# Fitting an antibody to the helical face of an ABM domain-containing protein

The antibody Fv covered a mostly helical surface of its target, an ABM domain-containing protein, where leucines and aromatic rings lay among acidic side chains. All structures and outcomes described here were predicted by computation, and none was tested in an experiment.

Target sequence: MAVTVTLAFSIKPERAEEFKSLLRDLLPDTRAYEGCITVDVYQDQDNPSYIYLVEGWQSKAHQQRYQAWRDESGIAETVAPFLAGEPRFNYFDKLEI

Starting antibody: VH: QVQLQQSGAELVKPGASVKLSCKASGYTFTGYTMNWVRQRPEQGLEWIGWIRPSKGETQYNEKFKGKATLTTDTSSSTAYMQLSRLTSEDSAVYFCARGIFTTALDYWGQGTLVTVSA VL: DIVMTQSPATLSVTPGDRVSLSCRASQSIDFKVHWYQQKSHESPRLLIKYASILDSGIPSRFSGSGSGSDFTLSINSVEPEDVGVYYCQNTFDEPPTFGAGTKLELK

In silico complex, binder last:
Amino acid sequence: MAVTVTLAFSIKPERAEEFKSLLRDLLPDTRAYEGCITVDVYQDQDNPSYIYLVEGWQSKAHQQRYQAWRDESGIAETVAPFLAGEPRFNYFDKLEI
Amino acid sequence: QVQLQQSGAELVKPGASVKLSCKASGYTFTGYTMNWVRQRPEQGLEWIGWIRPSKGETQYNEKFKGKATLTTDTSSSTAYMQLSRLTSEDSAVYFCARGIFTTALDYWGQGTLVTVSA
Amino acid sequence: DIVMTQSPATLSVTPGDRVSLSCRASQSIDFKVHWYQQKSHESPRLLIKYASILDSGIPSRFSGSGSGSDFTLSINSVEPEDVGVYYCQNTFDEPPTFGAGTKLELK
């Protein structure tokens, strides 16, 4: 069952441009990972320190394996210096309305 | 434990080809790029290229296009580099290295010495 | 290609010294520099990623700083085991390129 995953980052204002540059390094591996369909990146117009990812995955299990792989690779320690708060992560069903 | 085990030293004649191997263990082989780096005496480190095993996508340093060919066998978690038309300038130690963020290299093989002599 | 210039070429130190190794890029590379240590007859080891982030398991006496085109690797109290060659690497643009290295040796 395909799922939509959202990931919201609150970034330190002085590091927002660098964080976007970091995502350019990270996301090719994400997009190539088994079961990844799409990754779209958004920046809030009113709060440029808020970066929002919308990801399509073939299943929740595919995304969970990807997440485990990221945890193994040390992503948390690489991203932590940029964060102003805890990232928010959610799974969604796409509604056809 | 992440390990990258490289094939043994090679002694070859000018004009020959050699195929080096790098067997990976202890991690999801298809999740990371595999990079290759040359180290010649007194000349430091030179990036040759990477391969993404999941799709076979490659990127090469322009200097090594036509010299190096990168492949993988995902069933054996092994990366290969073929070096062709060898000259004495190709005598070096060749490392495989796992890429994080594509080309930042967090785990390295032990290196393979290639010696090209007449 | 982006040229990474490291200085000094050789640094002779006494254990306990605070040392700084310089790496300069031929253009701005933001923060996309990584540092490696290579001991004699060994493979390189990743020390610092993205200018300032210690890789897992690296002693806290190592630190990195800088952005743009000027970067520094610091060892706040050198130990005998720190002998080796230190390389910086650009990953801002392709090809990723390494500096020529700084050899750290004991007096």
């Amino acid at each position: 069952m395909a799922v939509t995953v959202t990931l919201a980052f609150s970034i330190k204002p002085e590091r927002a441009e660098e964080f976007k540059s970091l995502l350019r390094d990270l996301l090719p591996d994400t997009r190539a990972y088994e079961g990844c369909i799409t990754v779209d990146v958004y920046q809030d117009q009113d709060n440029p320190s808020y970066i929002y990812l919308v990801e399509g995955w073939q299943s929740k299990a595919h995304q969970q394996r990807y997440q485990a792989w990221r945890d193994e690779s040390g992503i948390a320690e690489t991203v932590a210096p940029f964060l102003a708060g805890e990232p928010r992560f959610n799974y969604f069903d796409k509604l056809e309305i | 434990q992440v390990q990258l085990q490289q094939s043994g030293a090679e002694l070859v004649k000018p004009g020959a080809s050699v195929k080096l191997s790098c067997k990976a263990s202890g991690y999801t082989f298809t999740g990371y790029t595999m990079n290759w780096v040359r180290q010649r005496p007194e000349q430091g480190l030179e990036w040759i290229g990477w391969i993404r095993p999941s799709k076979g996508e490659t990127q090469y340093n322009e200097k090594f296009k036509g010299k190096a060919t990168l492949t993988t066998d995902t069933s054996s978690s092994t990366a290969y580099m073929q070096l062709s038309r060898l000259t004495s300038e190709d005598s070096a130690v060749y490392f495989c290295a796992r890429g994080i963020f594509t080309t930042a290299l967090d785990y390295w093989g032990q290196g393979t010495l290639v010696t090209v002599s007449a | 290609d982006i040229v990474m210039t490291q200085s000094p070429a050789t640094l002779s130190v006494t254990p306990g010294d605070r040392v700084s190794l310089s790496c300069r890029a031929s253009q701005s590379i933001d923060f996309k520099v990584h540092w490696y240590q290579q001991k004699s007859h060994e493979s390189p080891r990743l020390l610092i990623k993205y200018a300032s982030i210690l890789d897992s398991g690296i002693p806290s006496r190592f630190s990195g700083s800088g952005s743009g085109s000027d970067f520094t690797l610091s060892i706040n109290s050198v130990e005998p085991e720190d002998v080796g060659v230190y390389y910086c690497q650009n990953t801002f643009d392709e090809p990723p390129t390494f500096g020529a290295g700084t050899k750290l040796e004991l007096k």

Numbering runs sequentially along each chain. Antibody residues are marked heavy or light, and the rest belong to the target.

At the start, heavy Phe101 rested on the target's Leu26 and Thr78, and light Phe31 on Glu18, Leu22 and Phe82. Heavy Arg52 formed a salt bridge with Asp29, and light Lys32 another with Asp25, which also accepted a hydrogen bond from light Tyr50. Heavy Tyr32 lay against Trp69 and Ser73.

## Asparagine in place of heavy Gly31, tyrosine in place of heavy Phe101

This design outperformed the starting antibody in silico, and both mutations were kept. Heavy Asn31 lay against Tyr33 and Trp69, which glycine had hardly reached. In CDR-H3, heavy Tyr101 preserved the ring's packing on Leu26 and Thr78 and added a hydrogen bond to the threonine. Either gain may have outweighed the losses: heavy Tyr32 left Ser73, and light Lys49 gave up its salt bridge with Glu77.

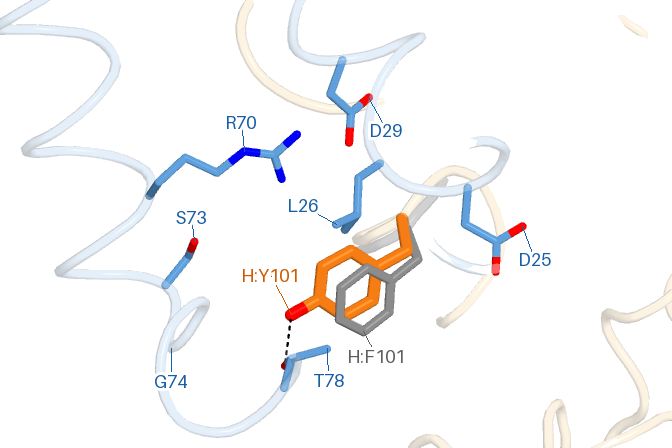
Tyrosine (orange) in place of heavy Phe101 (gray), with target residues including Leu26 and Thr78 in blue. The close-ups each come from a single predicted structure, whose polar contacts are dashed; some don't hold up in repeat predictions, and the text doesn't count them.

## Tyrosine in place of heavy Arg52, arginine in place of heavy Lys55

The pair ranked far lower than the best design so far, and the antibody could not be placed reliably. Heavy Arg52 had paired with Asp29 and leaned on Pro28 and Ala32, whereas heavy Lys55 had no stable contact. Losing the salt bridge was therefore the likelier cause.

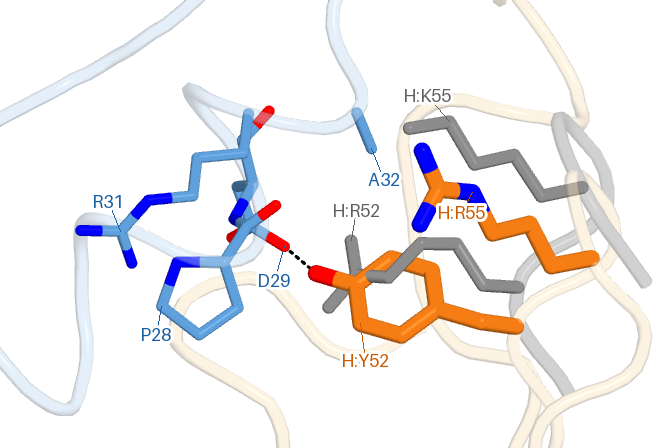
Tyrosine in place of heavy Arg52 and arginine in place of heavy Lys55, near target Asp29 and Ala32.

## Tyrosine in place of heavy Arg52, arginine in place of heavy Thr102, threonine in place of light Ile53

Computed binding went down. Heavy Tyr52 hydrogen-bonded to Asp29 but could not complement its charge, and heavy Arg102 only grazed Pro28 and Asp29. Light Thr53 kept the isoleucine's contact with Glu77 but lost Thr78. New hydrogen bonds elsewhere, to Glu72 and Ser21, apparently did not compensate.

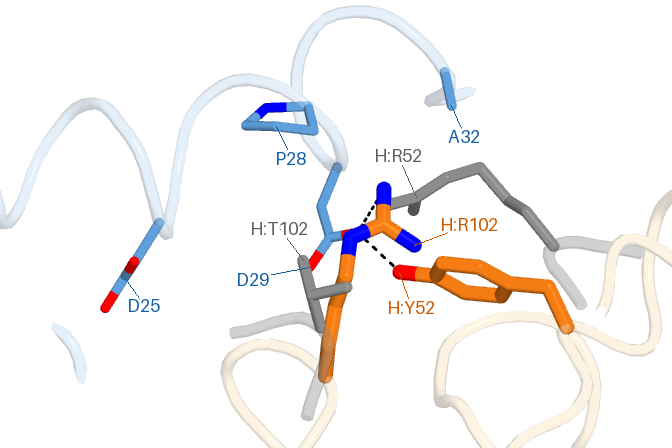
Tyrosine in place of heavy Arg52 and arginine in place of heavy Thr102, near target Pro28 and Asp29.

## Methionine in place of heavy Tyr32, leucine in place of light Lys32

This design was far inferior by the score and yielded no dependable complex. Heavy Tyr32 had hydrogen-bonded to Trp69, while light Lys32 had bonded to Ser21's side chain and backbone and paired with Asp25. The nonpolar replacements presumably left those partners unsatisfied.

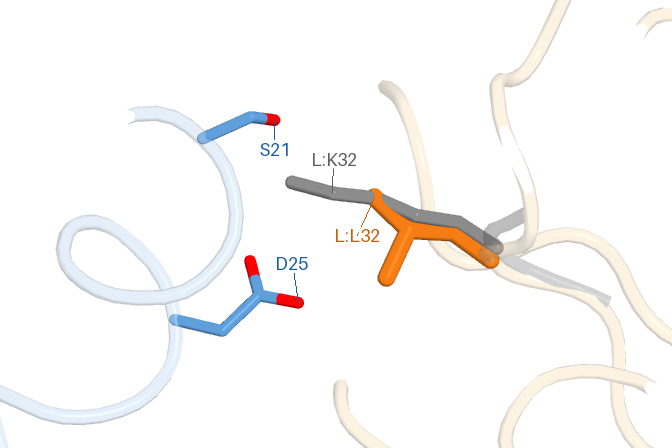
Leucine in place of light Lys32, overlaid on the earlier pose beside target Ser21 and Asp25.

## Serine in place of light Asp30, valine in place of light Ile53

These mutations were computed to be favorable and were carried forward. Light Asp30 had only skimmed Glu18 and Ser21, whereas serine hydrogen-bonded to Glu18. Removing a negative charge beside that glutamate may also have helped. Light Val53 still covered Glu77 and Thr78 with one carbon fewer.

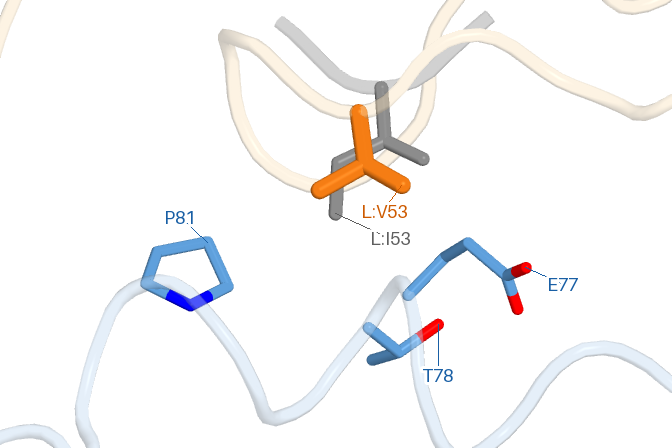
Valine in place of light Ile53, beside target Glu77, Thr78 and Pro81.

## Phenylalanine in place of heavy Tyr32, tyrosine in place of light Ser30, leucine in place of light Phe31

The combination underperformed badly in silico, leaving its placement uncertain. It removed side chains that had hydrogen-bonded to Trp69 and Glu18, along with the ring against Leu22 and Phe82. Any of these losses could have mattered.

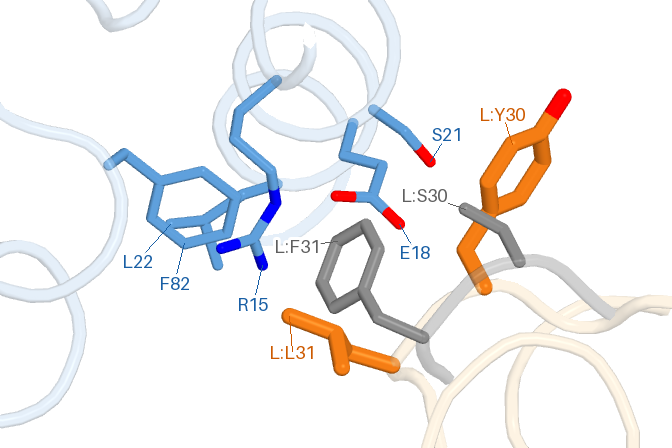
Leucine in place of light Phe31 and tyrosine in place of light Ser30, near target Glu18, Leu22 and Phe82.

## Phenylalanine in place of heavy Tyr101, tyrosine in place of light Phe31, threonine in place of light Val53

Computed binding fell sharply. Heavy Phe101 still packed but lacked the hydrogen bond to Thr78, and light Thr53 lost touch with that residue. Light Tyr31 bonded to the backbone of Glu18 and Leu22 but no longer packed against the leucine, suggesting that a hydroxyl suited this greasy patch poorly.

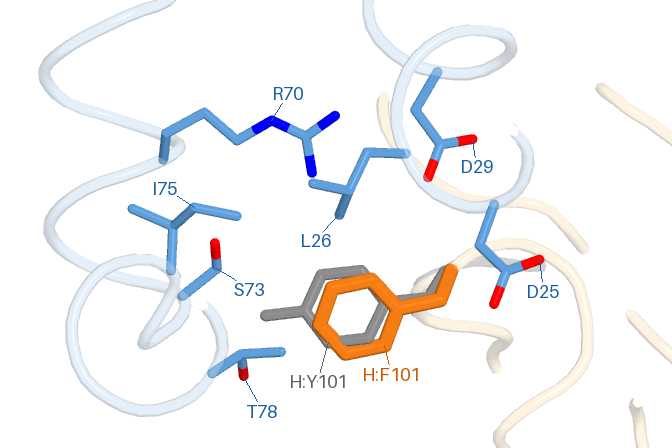
Phenylalanine in place of heavy Tyr101, beside target Leu26 and Thr78.

## Histidine in place of heavy Tyr101, valine in place of light Lys32

This design ranked much lower, with no trustworthy structure to inspect. Valine could not reproduce the lysine's bonds to Ser21 and Asp25, and histidine, smaller and more polar than tyrosine, probably suited Leu26 and Thr78 less well.

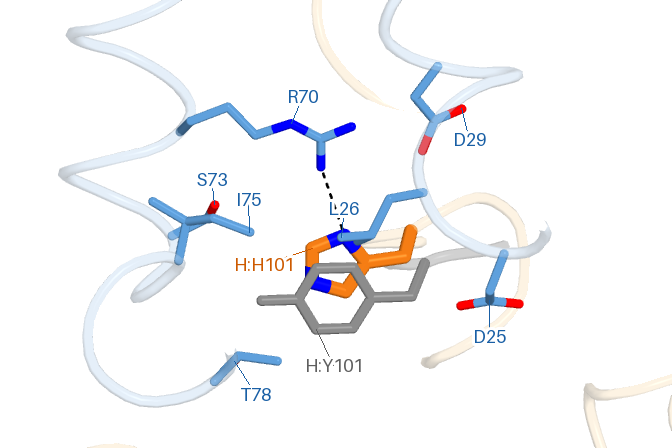
Histidine in place of heavy Tyr101, beside target Leu26 and Thr78.

## Alanine in place of heavy Ser54, tryptophan in place of heavy Tyr101

The pair was computed to be strongly unfavorable. Heavy Trp101 kept Leu26 and Thr78 and spread onto Ser73, Gly74 and Ile75, but lost the hydrogen bond to Thr78. Heavy Ala54 gave up only a faint touch on Ala32, so the ring seemed the likelier cause despite its wider packing.

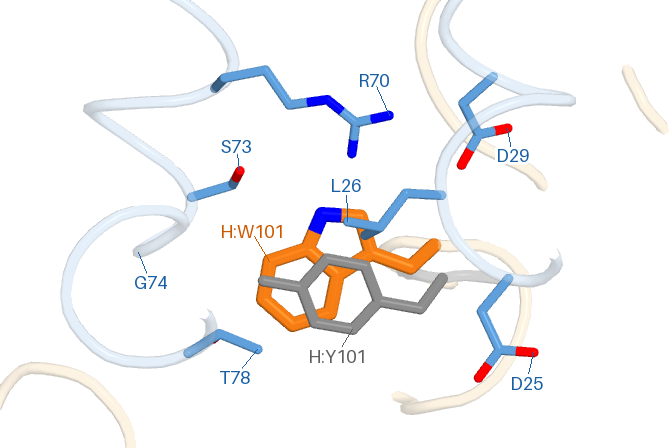
Tryptophan in place of heavy Tyr101, among target Leu26, Ser73, Gly74 and Thr78.

## Valine in place of heavy Thr33, glutamine in place of both heavy Thr102 and light Asp55

Superior by the score, this became the best design so far. Where threonine had brushed Asp25 and Asp29, the longer heavy Gln102 hydrogen-bonded to the Asp25 backbone and rested on Pro28, which heavy Arg52 released. Heavy Val33 and light Gln55 made no lasting contacts, although shedding an acid that had started near Glu77 might have contributed.

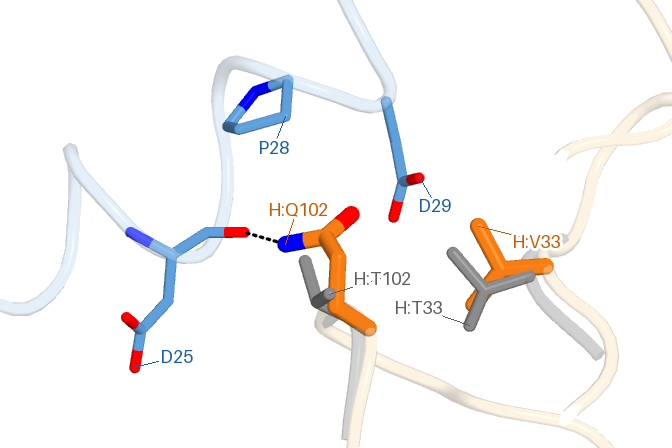
Glutamine in place of heavy Thr102 and valine in place of heavy Thr33, with target Asp25, Pro28 and Asp29.

## Tyrosine in place of heavy Ile100, histidine in place of light Ser30

This design ranked far lower. Heavy Tyr100 gained a hydrogen bond to Ser73, and light His30 pressed against Glu18, which the serine by then only grazed. Heavy Gln102 lost its backbone bond to Asp25, perhaps because the loop shifted, but the contacts did not explain so large a drop.

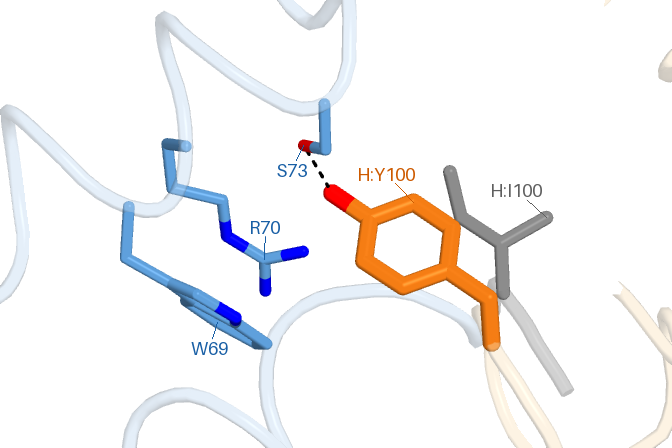
Tyrosine in place of heavy Ile100, near target Trp69, Arg70 and Ser73.

## Methionine in place of heavy Asn31, valine in place of light Phe31

Computed binding went down steeply. Heavy Met31 kept the packing on Tyr33 and Trp69, while light Val31 reached Glu18 and Phe82 but fell short of Leu22. That gap plausibly cost more than was gained by light Tyr50 settling onto Asp25 and light Ser67 bonding to Glu18.

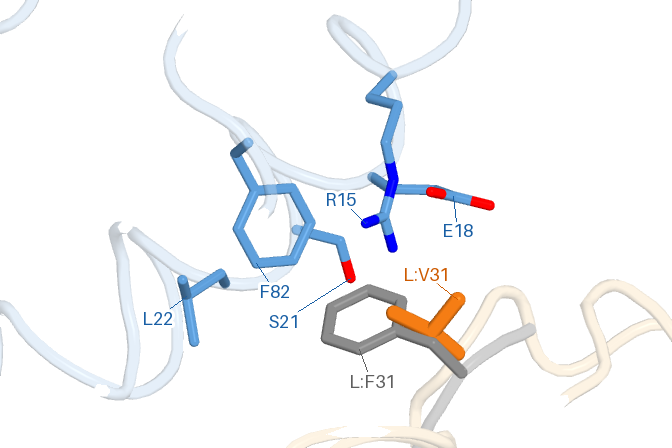
Valine in place of light Phe31, beside target Glu18, Leu22 and Phe82.

## Tyrosine in place of heavy Arg52, arginine in place of light Ser30, serine in place of light Val53

These mutations underperformed by a wide margin in silico, and no convincing arrangement emerged. They removed the salt bridge to Asp29 and shrank the side chain covering Glu77 and Thr78. Both changes were plausible causes, though neither could be separated from the new arginine.

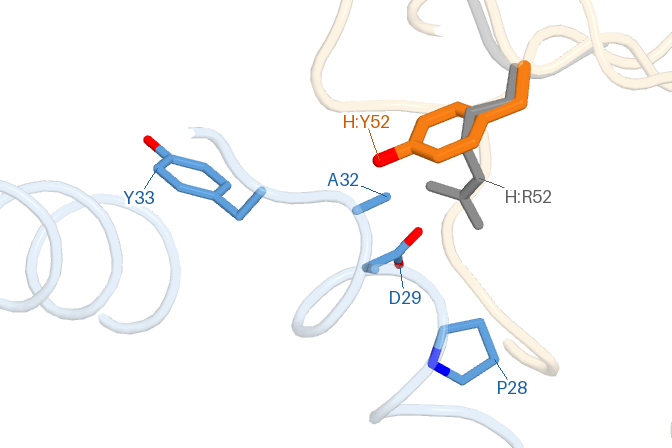
Tyrosine in place of heavy Arg52, overlaid on the earlier pose near target Asp29 and Ala32.

## Leucine in place of heavy Ile100, arginine in place of heavy Thr103, isoleucine in place of heavy Ala104

This design ranked higher, and all three mutations were kept. None of these positions had steadily touched the target, and even now heavy Leu100 only brushed Ser73 and heavy Arg103 only brushed Asp25. Their neighbors gained more: heavy Tyr101 reached Ile75 and heavy Gln102 hydrogen-bonded to Asp29, although light Val53 lost Thr78. The benefit may have come from a better-seated CDR-H3 or from positive charge near the aspartates.

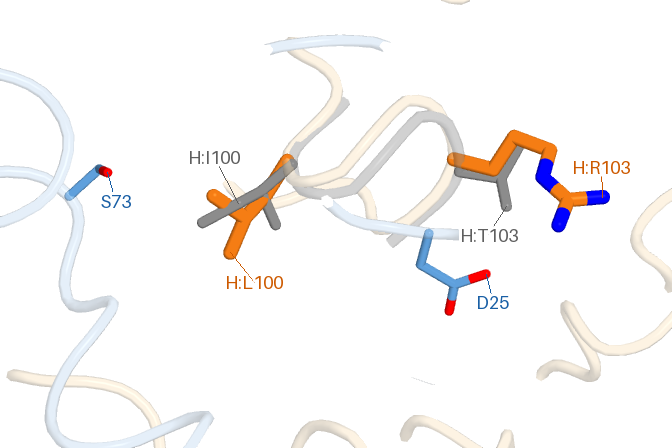
Leucine in place of heavy Ile100 and arginine in place of heavy Thr103, near target Asp25 and Ser73.

## Glutamine in place of heavy Arg52, histidine in place of heavy Tyr101, leucine in place of light Phe31

By the score, the result was greatly inferior. Heavy Gln52 lost Asp29 and Ala32, heavy His101 retained only Leu26, and light Leu31 missed Leu22. Heavy Gln102 also lost its backbone bond to Asp25. Light-chain gains at Asp25 and Glu18 apparently could not offset such widespread losses.

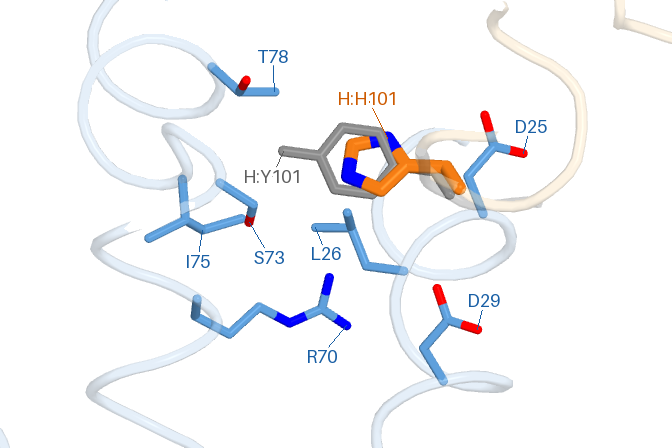
Histidine in place of heavy Tyr101, among target Asp25, Leu26, Ile75 and Thr78.

## The mutations taken together

The best design overall was the one that added heavy Leu100, Arg103 and Ile104. It also carried heavy Asn31, Val33, Tyr101 and Gln102 and light Ser30, Val53 and Gln55. It ranked far higher than the start, with a confidently predicted interface.

Final antibody: VH: QVQLQQSGAELVKPGASVKLSCKASGYTFTNYVMNWVRQRPEQGLEWIGWIRPSKGETQYNEKFKGKATLTTDTSSSTAYMQLSRLTSEDSAVYFCARGLYQRILDYWGQGTLVTVSA VL: DIVMTQSPATLSVTPGDRVSLSCRASQSISFKVHWYQQKSHESPRLLIKYASVLQSGIPSRFSGSGSGSDFTLSINSVEPEDVGVYYCQNTFDEPPTFGAGTKLELK

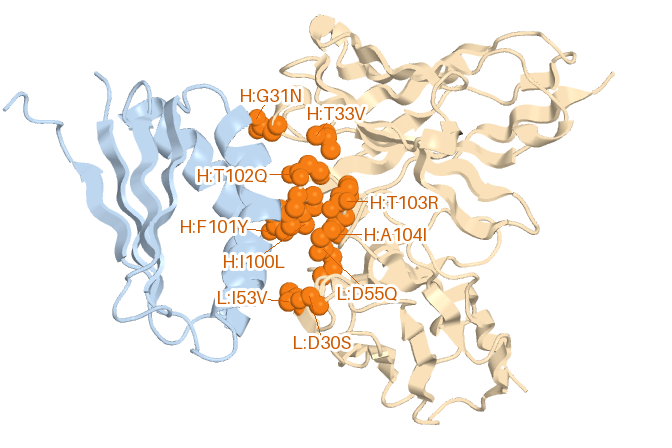
The final complex, with the target pale blue, the antibody pale orange and mutated side chains as orange spheres.

Because mutations always came in groups, each position's preference remained an inference. The predictions favored two particular rings: tyrosine at heavy 101, packing on Leu26 and hydrogen-bonding to Thr78, and phenylalanine at light 31, spanning Leu22 and Phe82. They also favored positive charge against the aspartates, with heavy Arg52 on Asp29 and light Lys32 on Asp25, supported by hydrogen bonds from heavy Gln102 and the never-mutated light Tyr50. At the margins, heavy Asn31 and Tyr32 served Tyr33 and Trp69, with a small neutral residue at light 30 and a nonpolar one at light 53.

The predictions argued against removing either salt bridge, resizing either ring or altering its hydroxyl pattern, and adding aromatic bulk to CDR-H3 merely to touch more of the target.